The target is aspartate kinase from Desulforhopalus singaporensis.

Target sequence: MDITEKTHIGGIKFSQELVQFSVRRTDLSDPPAEKILTRLAEKNINIPFLCSDSVTDKTTTHFCVDHSDAGQVDQIITLLPYSAKNITTIRGIGLLTLFPHRNSLGLLGRIINTLARHDLAVYTCVTSISALAFTTDFNQLDCIVEKLLDVIELPQNHAPFRQEFQLKQPPR

Starting binder: GYEFTEEEKEEIYEQLLEMYREMAPVYGMTEEDVREKAERKLEIRISLVRDGYNDPHQFSFQFFN

The two are predicted to dock like this:
Amino acid sequence: MDITEKTHIGGIKFSQELVQFSVRRTDLSDPPAEKILTRLAEKNINIPFLCSDSVTDKTTTHFCVDHSDAGQVDQIITLLPYSAKNITTIRGIGLLTLFPHRNSLGLLGRIINTLARHDLAVYTCVTSISALAFTTDFNQLDCIVEKLLDVIELPQNHAPFRQEFQLKQPPR
Amino acid sequence: GYEFTEEEKEEIYEQLLEMYREMAPVYGMTEEDVREKAERKLEIRISLVRDGYNDPHQFSFQFFN
């Protein structure tokens, strides 16, 4: 029962610490997420995660910013005429990205099953042709990868999960 | 927006079934629950892509633990 062939993937990447904002649309005429995102773009604030989903006919937009930029997002929200009840904030967020060779929702299902068995959080997930990314608690990123090794297999010479500055010296 | 073909919808539905079946043991879902969730998620995805919220090749999910 617990013996399942692992899915070979190309790599895993962790984000730095983020904050996730979720903005629920309440009015047909002026969606608040678009106004917020426009202001963030004007301020050149990076958005490493963005998606939309719907529950009960209400579309919610989820996005993340670096934790150091969250104060600017709060300021933008305060200056706009939106109800705080339609905006949810989750601090201490990590984004985990997997790069499967062949992405599938079956793989996502096995990942979610494994993480739920270990009471590890998954908040919002986006899949694409080449990537599977989800938000979780920042301090759980390493534990999550450890548990995911029951489901996935990394190449022997995989890149580090955290992007670090590397001093490159070209051959002379 | 993009409009999915019937073949695309069938493929998406089968992928959603596979996902929810893998999740079913930990969430206590019956096969009927799995089918209901897959049908609802397919409808939501068709609507979001038609309305321009998501790329046709991207899925988004919220999970409640």

Every structure here is a prediction, and every effect on binding is judged from those computed complexes rather than measured.

The first mutant is Q62T, on the binder's strand, where the glutamine rests against the target's H62 and hydrogen-bonds to it. Once this change is made, the binder is predicted to grip more tightly than the starting design. Threonine keeps H62 and adds hydrogen bonds to the target's D53, probably because its short, strand-friendly side chain holds a hydroxyl in the right place. This becomes the working design.

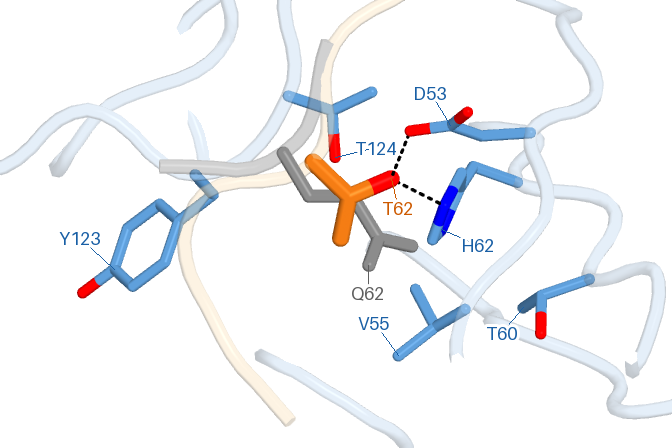
Q62T near the target's D53, V55 and H62, with the old side chain gray, the new one orange and target residues blue. Here and below, any dashes link polar atoms that lie close in one sampled model; only those that persist from model to model count as bonds in the text.

On the same strand, F59M replaces a ring that lies against the target's L105, at a position backbone-paired with T127. The mutant is predicted to bind about as strongly as the working design, which stays. Methionine retains both the packing and the pairing, so a flexible hydrophobe seems to serve as well as a ring.

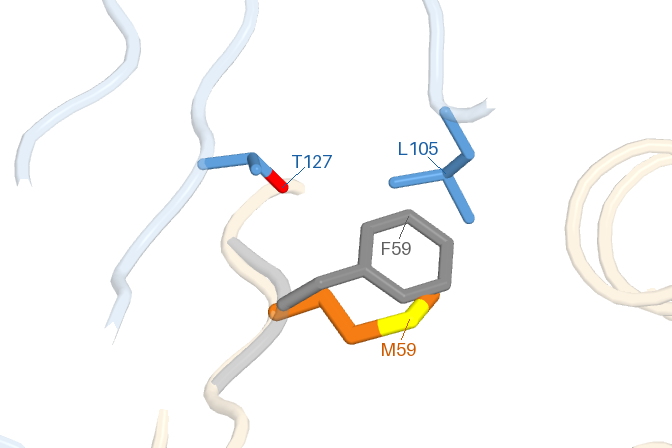
F59M beside the target's L105 and T127.

F61Y adds a hydroxyl to a ring that touches the target's L105 and L108, while its backbone pairs with C125. With the working design as the baseline, computed affinity is about level, and the change is not kept. Tyrosine holds the pairing but leaves both leucines; the binder's F59 picks up L108, which may compensate.

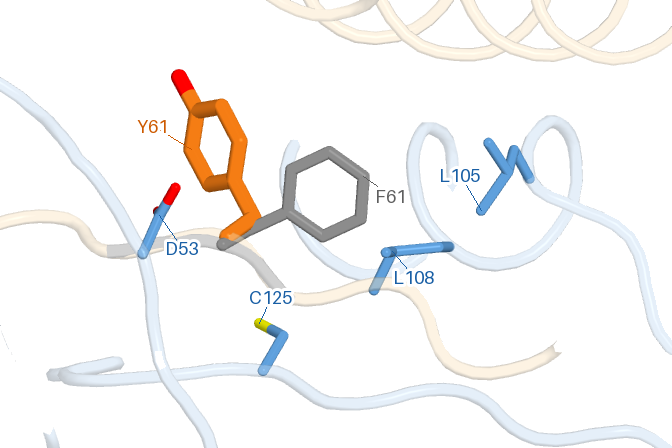
F61Y with the target's L105, L108 and C125.

H57G/F63I removes a loop histidine that leans on the target's I129 and shrinks a strand residue that covers I112, V122 and Y123. In the model, this leaves the binder holding less tightly, so we drop it. Glycine only grazes the target, while isoleucine keeps I112, V122 and the backbone pairing with Y123. The emptier, more flexible loop is a plausible cause, but the two changes aren't separated.

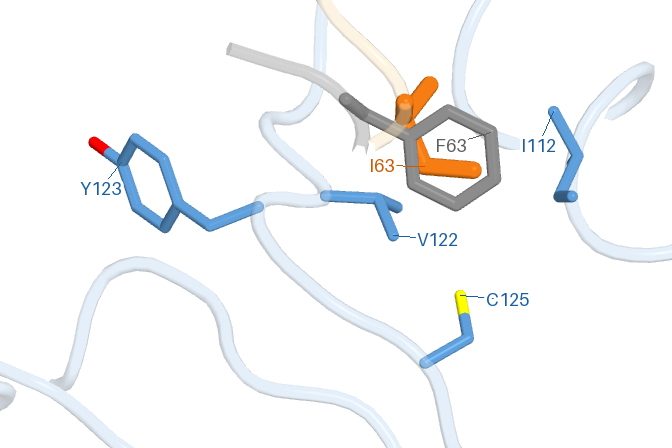
F63I among the target's I112, V122, Y123 and C125.

M23Y/F61Y puts tyrosine both at the strand position facing the target's leucines and in the first helix, where M23 sits against the target's G109 and I112. The predicted grip is far looser than the working design's. Y23 shifts from G109 toward N113, and the binder's V26 and Y27 lose A116 and I112, respectively. Since F61Y alone is neutral, I suspect the ring at 23 is too bulky between the helices, at least in this combination.

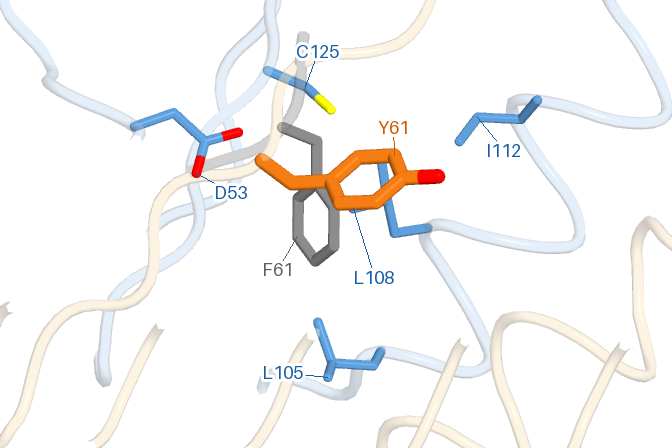
F61Y near the target's L105, L108, I112 and C125.

E18Q/I44T alters a first-helix glutamate touching the target's G106 and a second-helix isoleucine touching S54. This mutant is predicted to bind less strongly than the working design. Both residues keep their partners, so the contacts don't explain the loss.

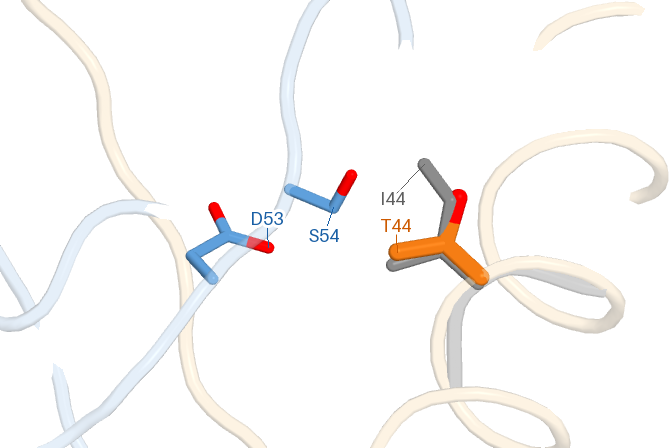
I44T beside the target's D53 and S54.

Next is V26L/S60H. The binder's V26 nestles against N113, A116 and R117 on the target's helix, and its S60 touches C51 and hydrogen-bonds to the backbone of S52. Computed affinity stays near baseline, and the working design stands. Leucine gives up R117; histidine preserves the serine's contacts and reaches V126, while the binder's H57 slips off I129. Gains and losses may simply cancel.

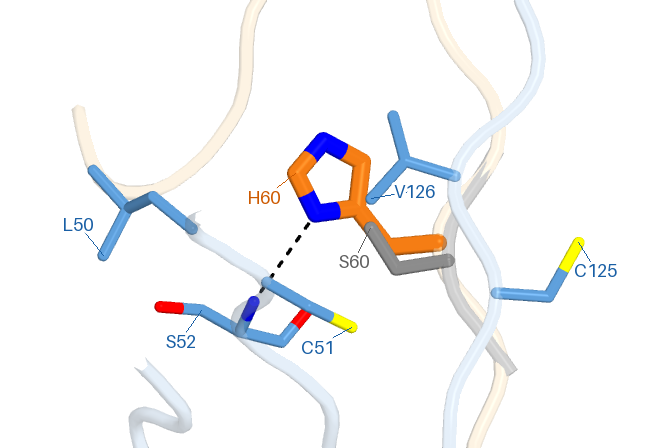
S60H with the target's C51, S52 and V126.

F64R, just past the binder's strand, puts a charge in place of a ring resting on the target's H62, I90 and Y123. The model has it binding just about as tightly, and it isn't carried forward. Arginine merely brushes Y123, which suggests that this ring's packing contributes little.

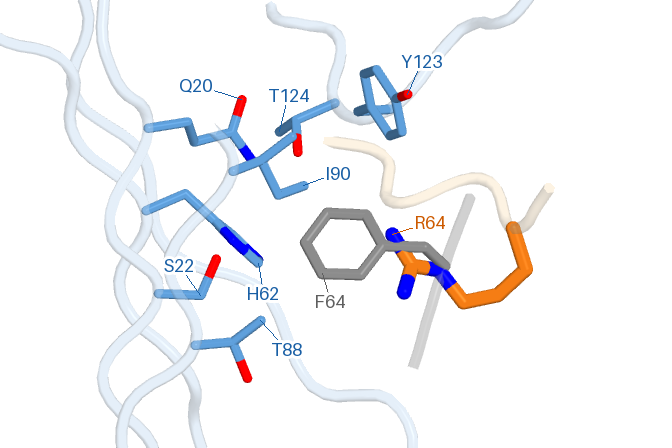
F64R near the target's H62, I90 and Y123.

In Y53N/T62F, the binder's loop tyrosine starts out hydrogen-bonded to the target's R25 and lying on S52 and T59, and its threonine is bonded to D53 and H62. With both changes made, the predicted grip is looser than the working design's. Asparagine finds no lasting contact, and phenylalanine touches H62 without any hydrogen bond. Either loss could be responsible.

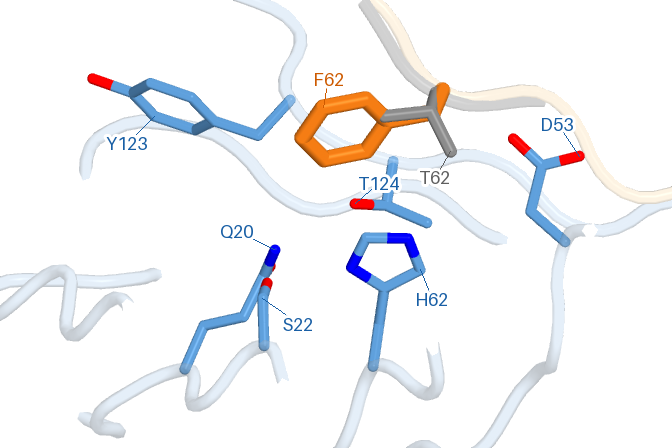
T62F beside the target's D53, H62 and Y123.

Y53N alone takes away the same tyrosine, with its hold on the target's R25, S52 and T59, but spares the threonine. It is predicted to bind less strongly than the working design. The asparagine again settles on nothing, and the binder's L48 and N54 lose D53 and S52, respectively. The tyrosine may therefore help seat the surrounding loop.

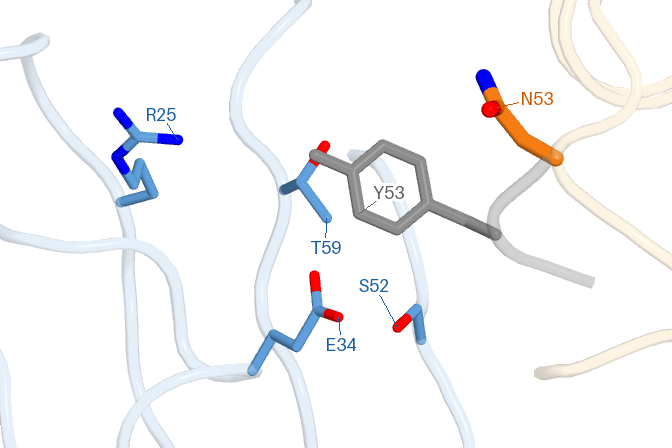
Y53N with the target's R25, S52 and T59.

R45H/F63I changes a second-helix arginine that has no stable target contact, along with the strand phenylalanine over the target's I112, V122 and Y123. Against the baseline, the pair raises predicted affinity and becomes the working design. H45 also stays clear of the target, and I63 keeps just V122 and the backbone pairing with Y123. Nearby, the binder's F61 gains C125, and F64 moves from Y123 to V55. The strand may sit more comfortably, but neither change can be credited alone, particularly as F63I fares worse alongside H57G.

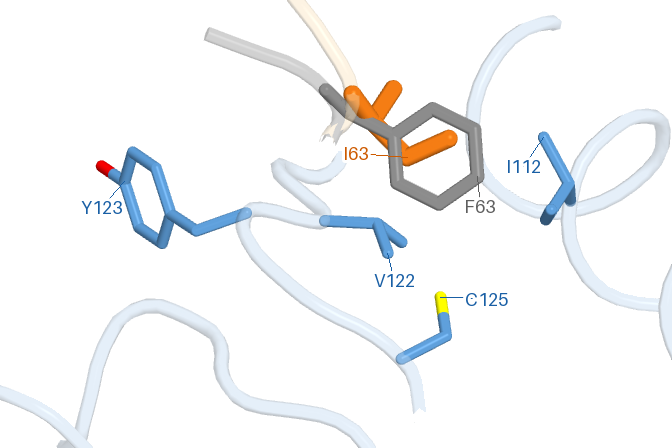
F63I with the target's I112, V122, Y123 and C125.

E22L makes a hydrophobe of a first-helix glutamate lying across the target's G109 and R110. Modelled binding is about as tight as before, so we keep the glutamate. Leucine holds both contacts and adds G106 and a backbone hydrogen bond to N113, without evident benefit. The negative charge appears dispensable, even beside an arginine.

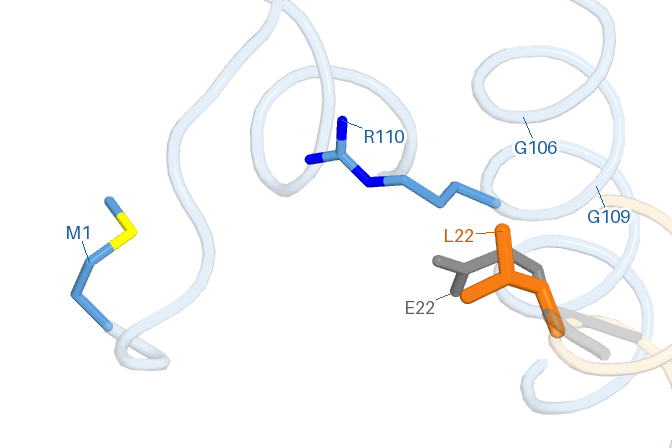
E22L near the target's G106, G109 and R110.

L16D/V26I involves two first-helix residues, the leucine touching the target's L105 and the valine touching N113, A116 and R117. Once these are changed, the binder is expected to grip far more loosely than the working design. Isoleucine keeps all the valine's partners, but aspartate scarcely reaches L105, the binder's F59 and F61 lose it too, and K41's salt bridge to the target's D53 goes. A charge disrupting the hydrophobic cluster around L105 is the likelier cause, though it isn't tested alone.

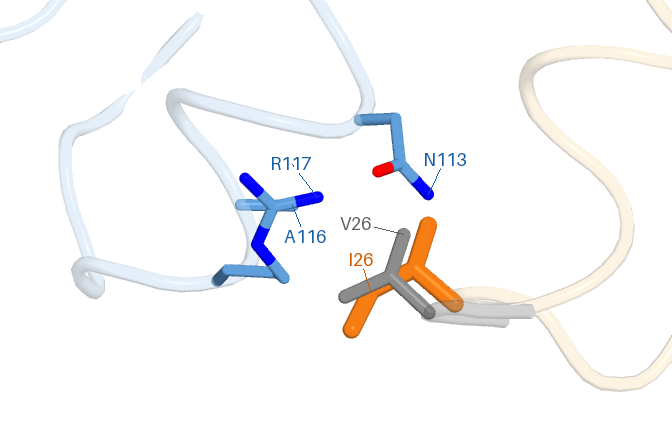
V26I against the target's N113, A116 and R117.

S60T adds a methyl to the strand serine that touches the target's C51 and bonds to the S52 backbone. This mutant is predicted to bind far less strongly than the working design, and it cannot be placed reliably on the target. That leaves no contacts to interpret. Histidine is accommodated here, so size alone is an unlikely explanation; branching close to the backbone might be the trouble.

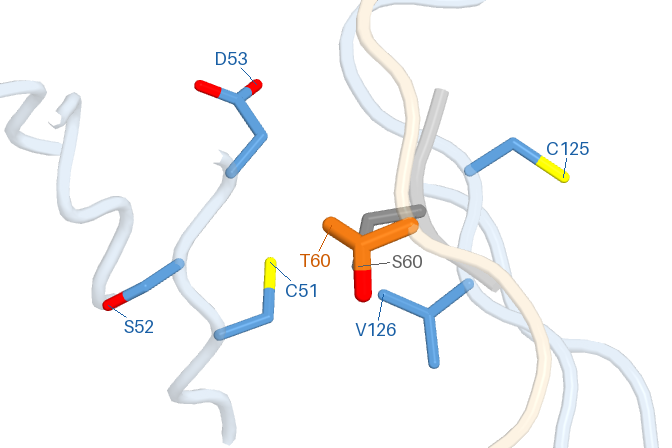
S60T near the target's C51, S52 and D53.

L48V/S60M shortens a second-helix leucine resting on the target's D53 and replaces that same hydrogen-bonding serine. Computed affinity falls far below baseline, again without a trustworthy binding arrangement. Methionine cannot offer the serine's hydrogen bond, which may matter, but L48V could share the blame.

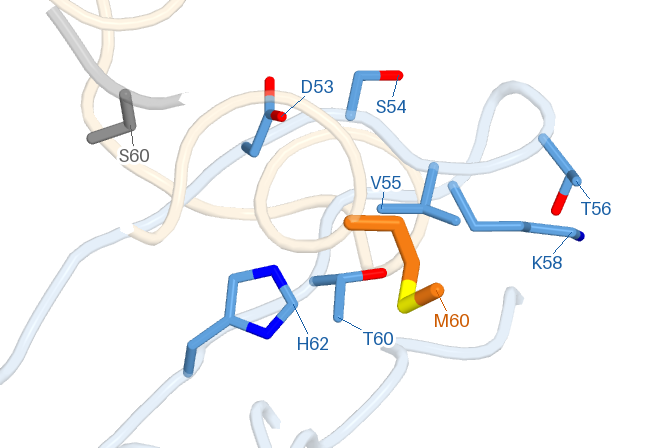
S60M, with the mutant laid onto the earlier design's pose, near the target's D53, S54 and V55.

Y53N now goes into the working design that carries R45H/F63I, where the tyrosine still contacts the target's R25, S52 and T59. The model leaves binding about as tight, and the change isn't adopted. This time asparagine stays on S52, and the binder's L48 joins it there. The tyrosine's value seems to depend on the rest of the design.

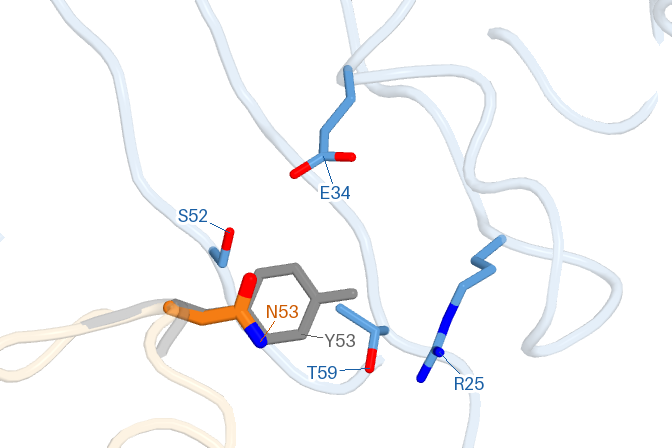
Y53N beside the target's R25, S52 and T59.

I63M lengthens the strand residue that touches the target's V122 and pairs with Y123. The predicted grip is about the same as the working design's, so isoleucine stays. Methionine keeps the pairing and extends its packing to I112 and Y123. Apparently, covering more of this patch buys little.

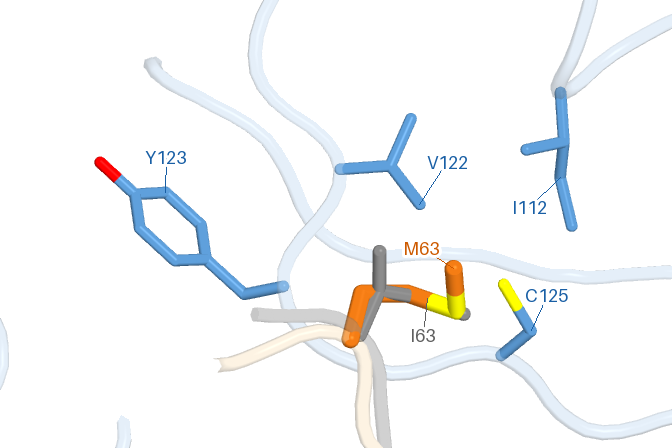
I63M among the target's I112, V122 and Y123.

E18N/T62N shortens the helix glutamate at the target's G106 and replaces the threonine that bonds to D53 and H62 and touches V55. The mutant is predicted to bind less strongly than the working design. N18 loses its contact, and N62 retains only a backbone hydrogen bond to D53. That fits a role for the threonine's hydroxyl, although the other mutant altering E18 also loses ground.

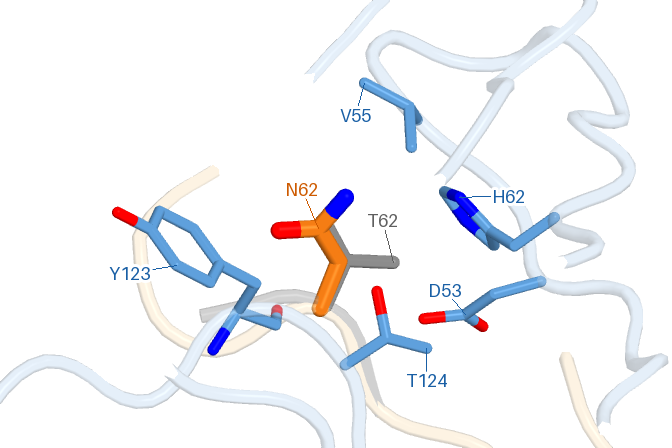
T62N with the target's D53, V55 and H62.

S60Y puts a large ring in place of the serine at the target's C51 and S52. Relative to the working design, it sharply lowers predicted affinity. Tyrosine reaches C51 and V126, as histidine does, but lacks the hydrogen bond to S52. The binder's Y53 also loses its bond to R25, H57 leaves I129 and T62 leaves V55, suggesting that the ring unsettles the loop and strand together.

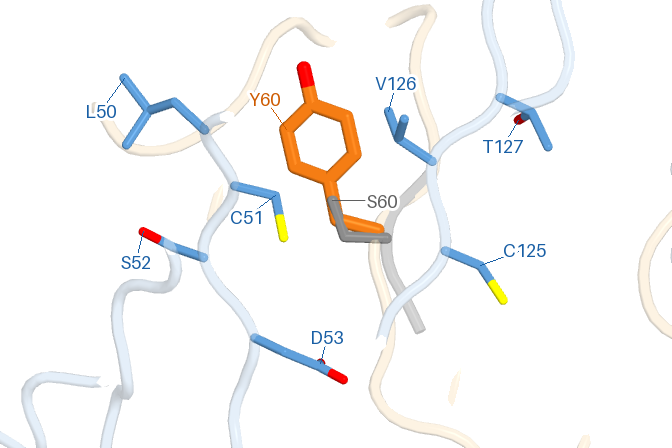
S60Y near the target's C51, S52 and V126.

The best design overall is R45H/Q62T/F63I, which is predicted to bind far better than the start and has a confidently modelled interface.

Final sequence: GYEFTEEEKEEIYEQLLEMYREMAPVYGMTEEDVREKAERKLEIHISLVRDGYNDPHQFSFTIFN

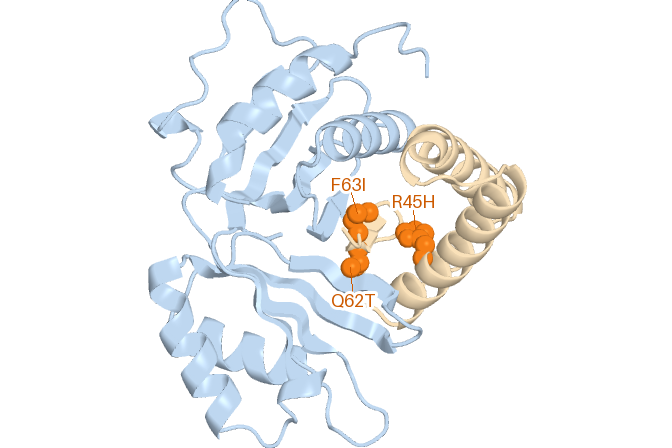
The final complex, with the target pale blue, the binder pale orange and the side chains that differ from the start as orange spheres.

For this target, the predictions favor a binder strand whose positions 59, 61 and 63 pair with the backbone of the target's T127, C125 and Y123, beside a helix covering the target from L105 to R117. The side chains between them should be largely hydrophobic, with L16, M19, F59 and F61 gathered around the target's L105 and M23 against G109 and I112. There is latitude for methionine at 59 or 63 and tyrosine at 61, and positions 22 and 64 are forgiving. A charge at 16 and a bulky ring at 23 look best avoided, though each is seen only in a double mutant.

On the strand's other face, the models favor precise polar contacts. Threonine at 62 bonds to the target's D53 and H62, and serine at 60 bonds to the S52 backbone. Histidine, tried alongside V26L, keeps that bond and is tolerated, whereas mutants with threonine, methionine or tyrosine at 60 are all predicted to bind far worse. In the loop, tyrosine at 53 and histidine at 57 are the safer choices. Extra contacts alone do not reliably raise predicted affinity, and they are a poor trade for the hydrogen bonds at 60 and 62.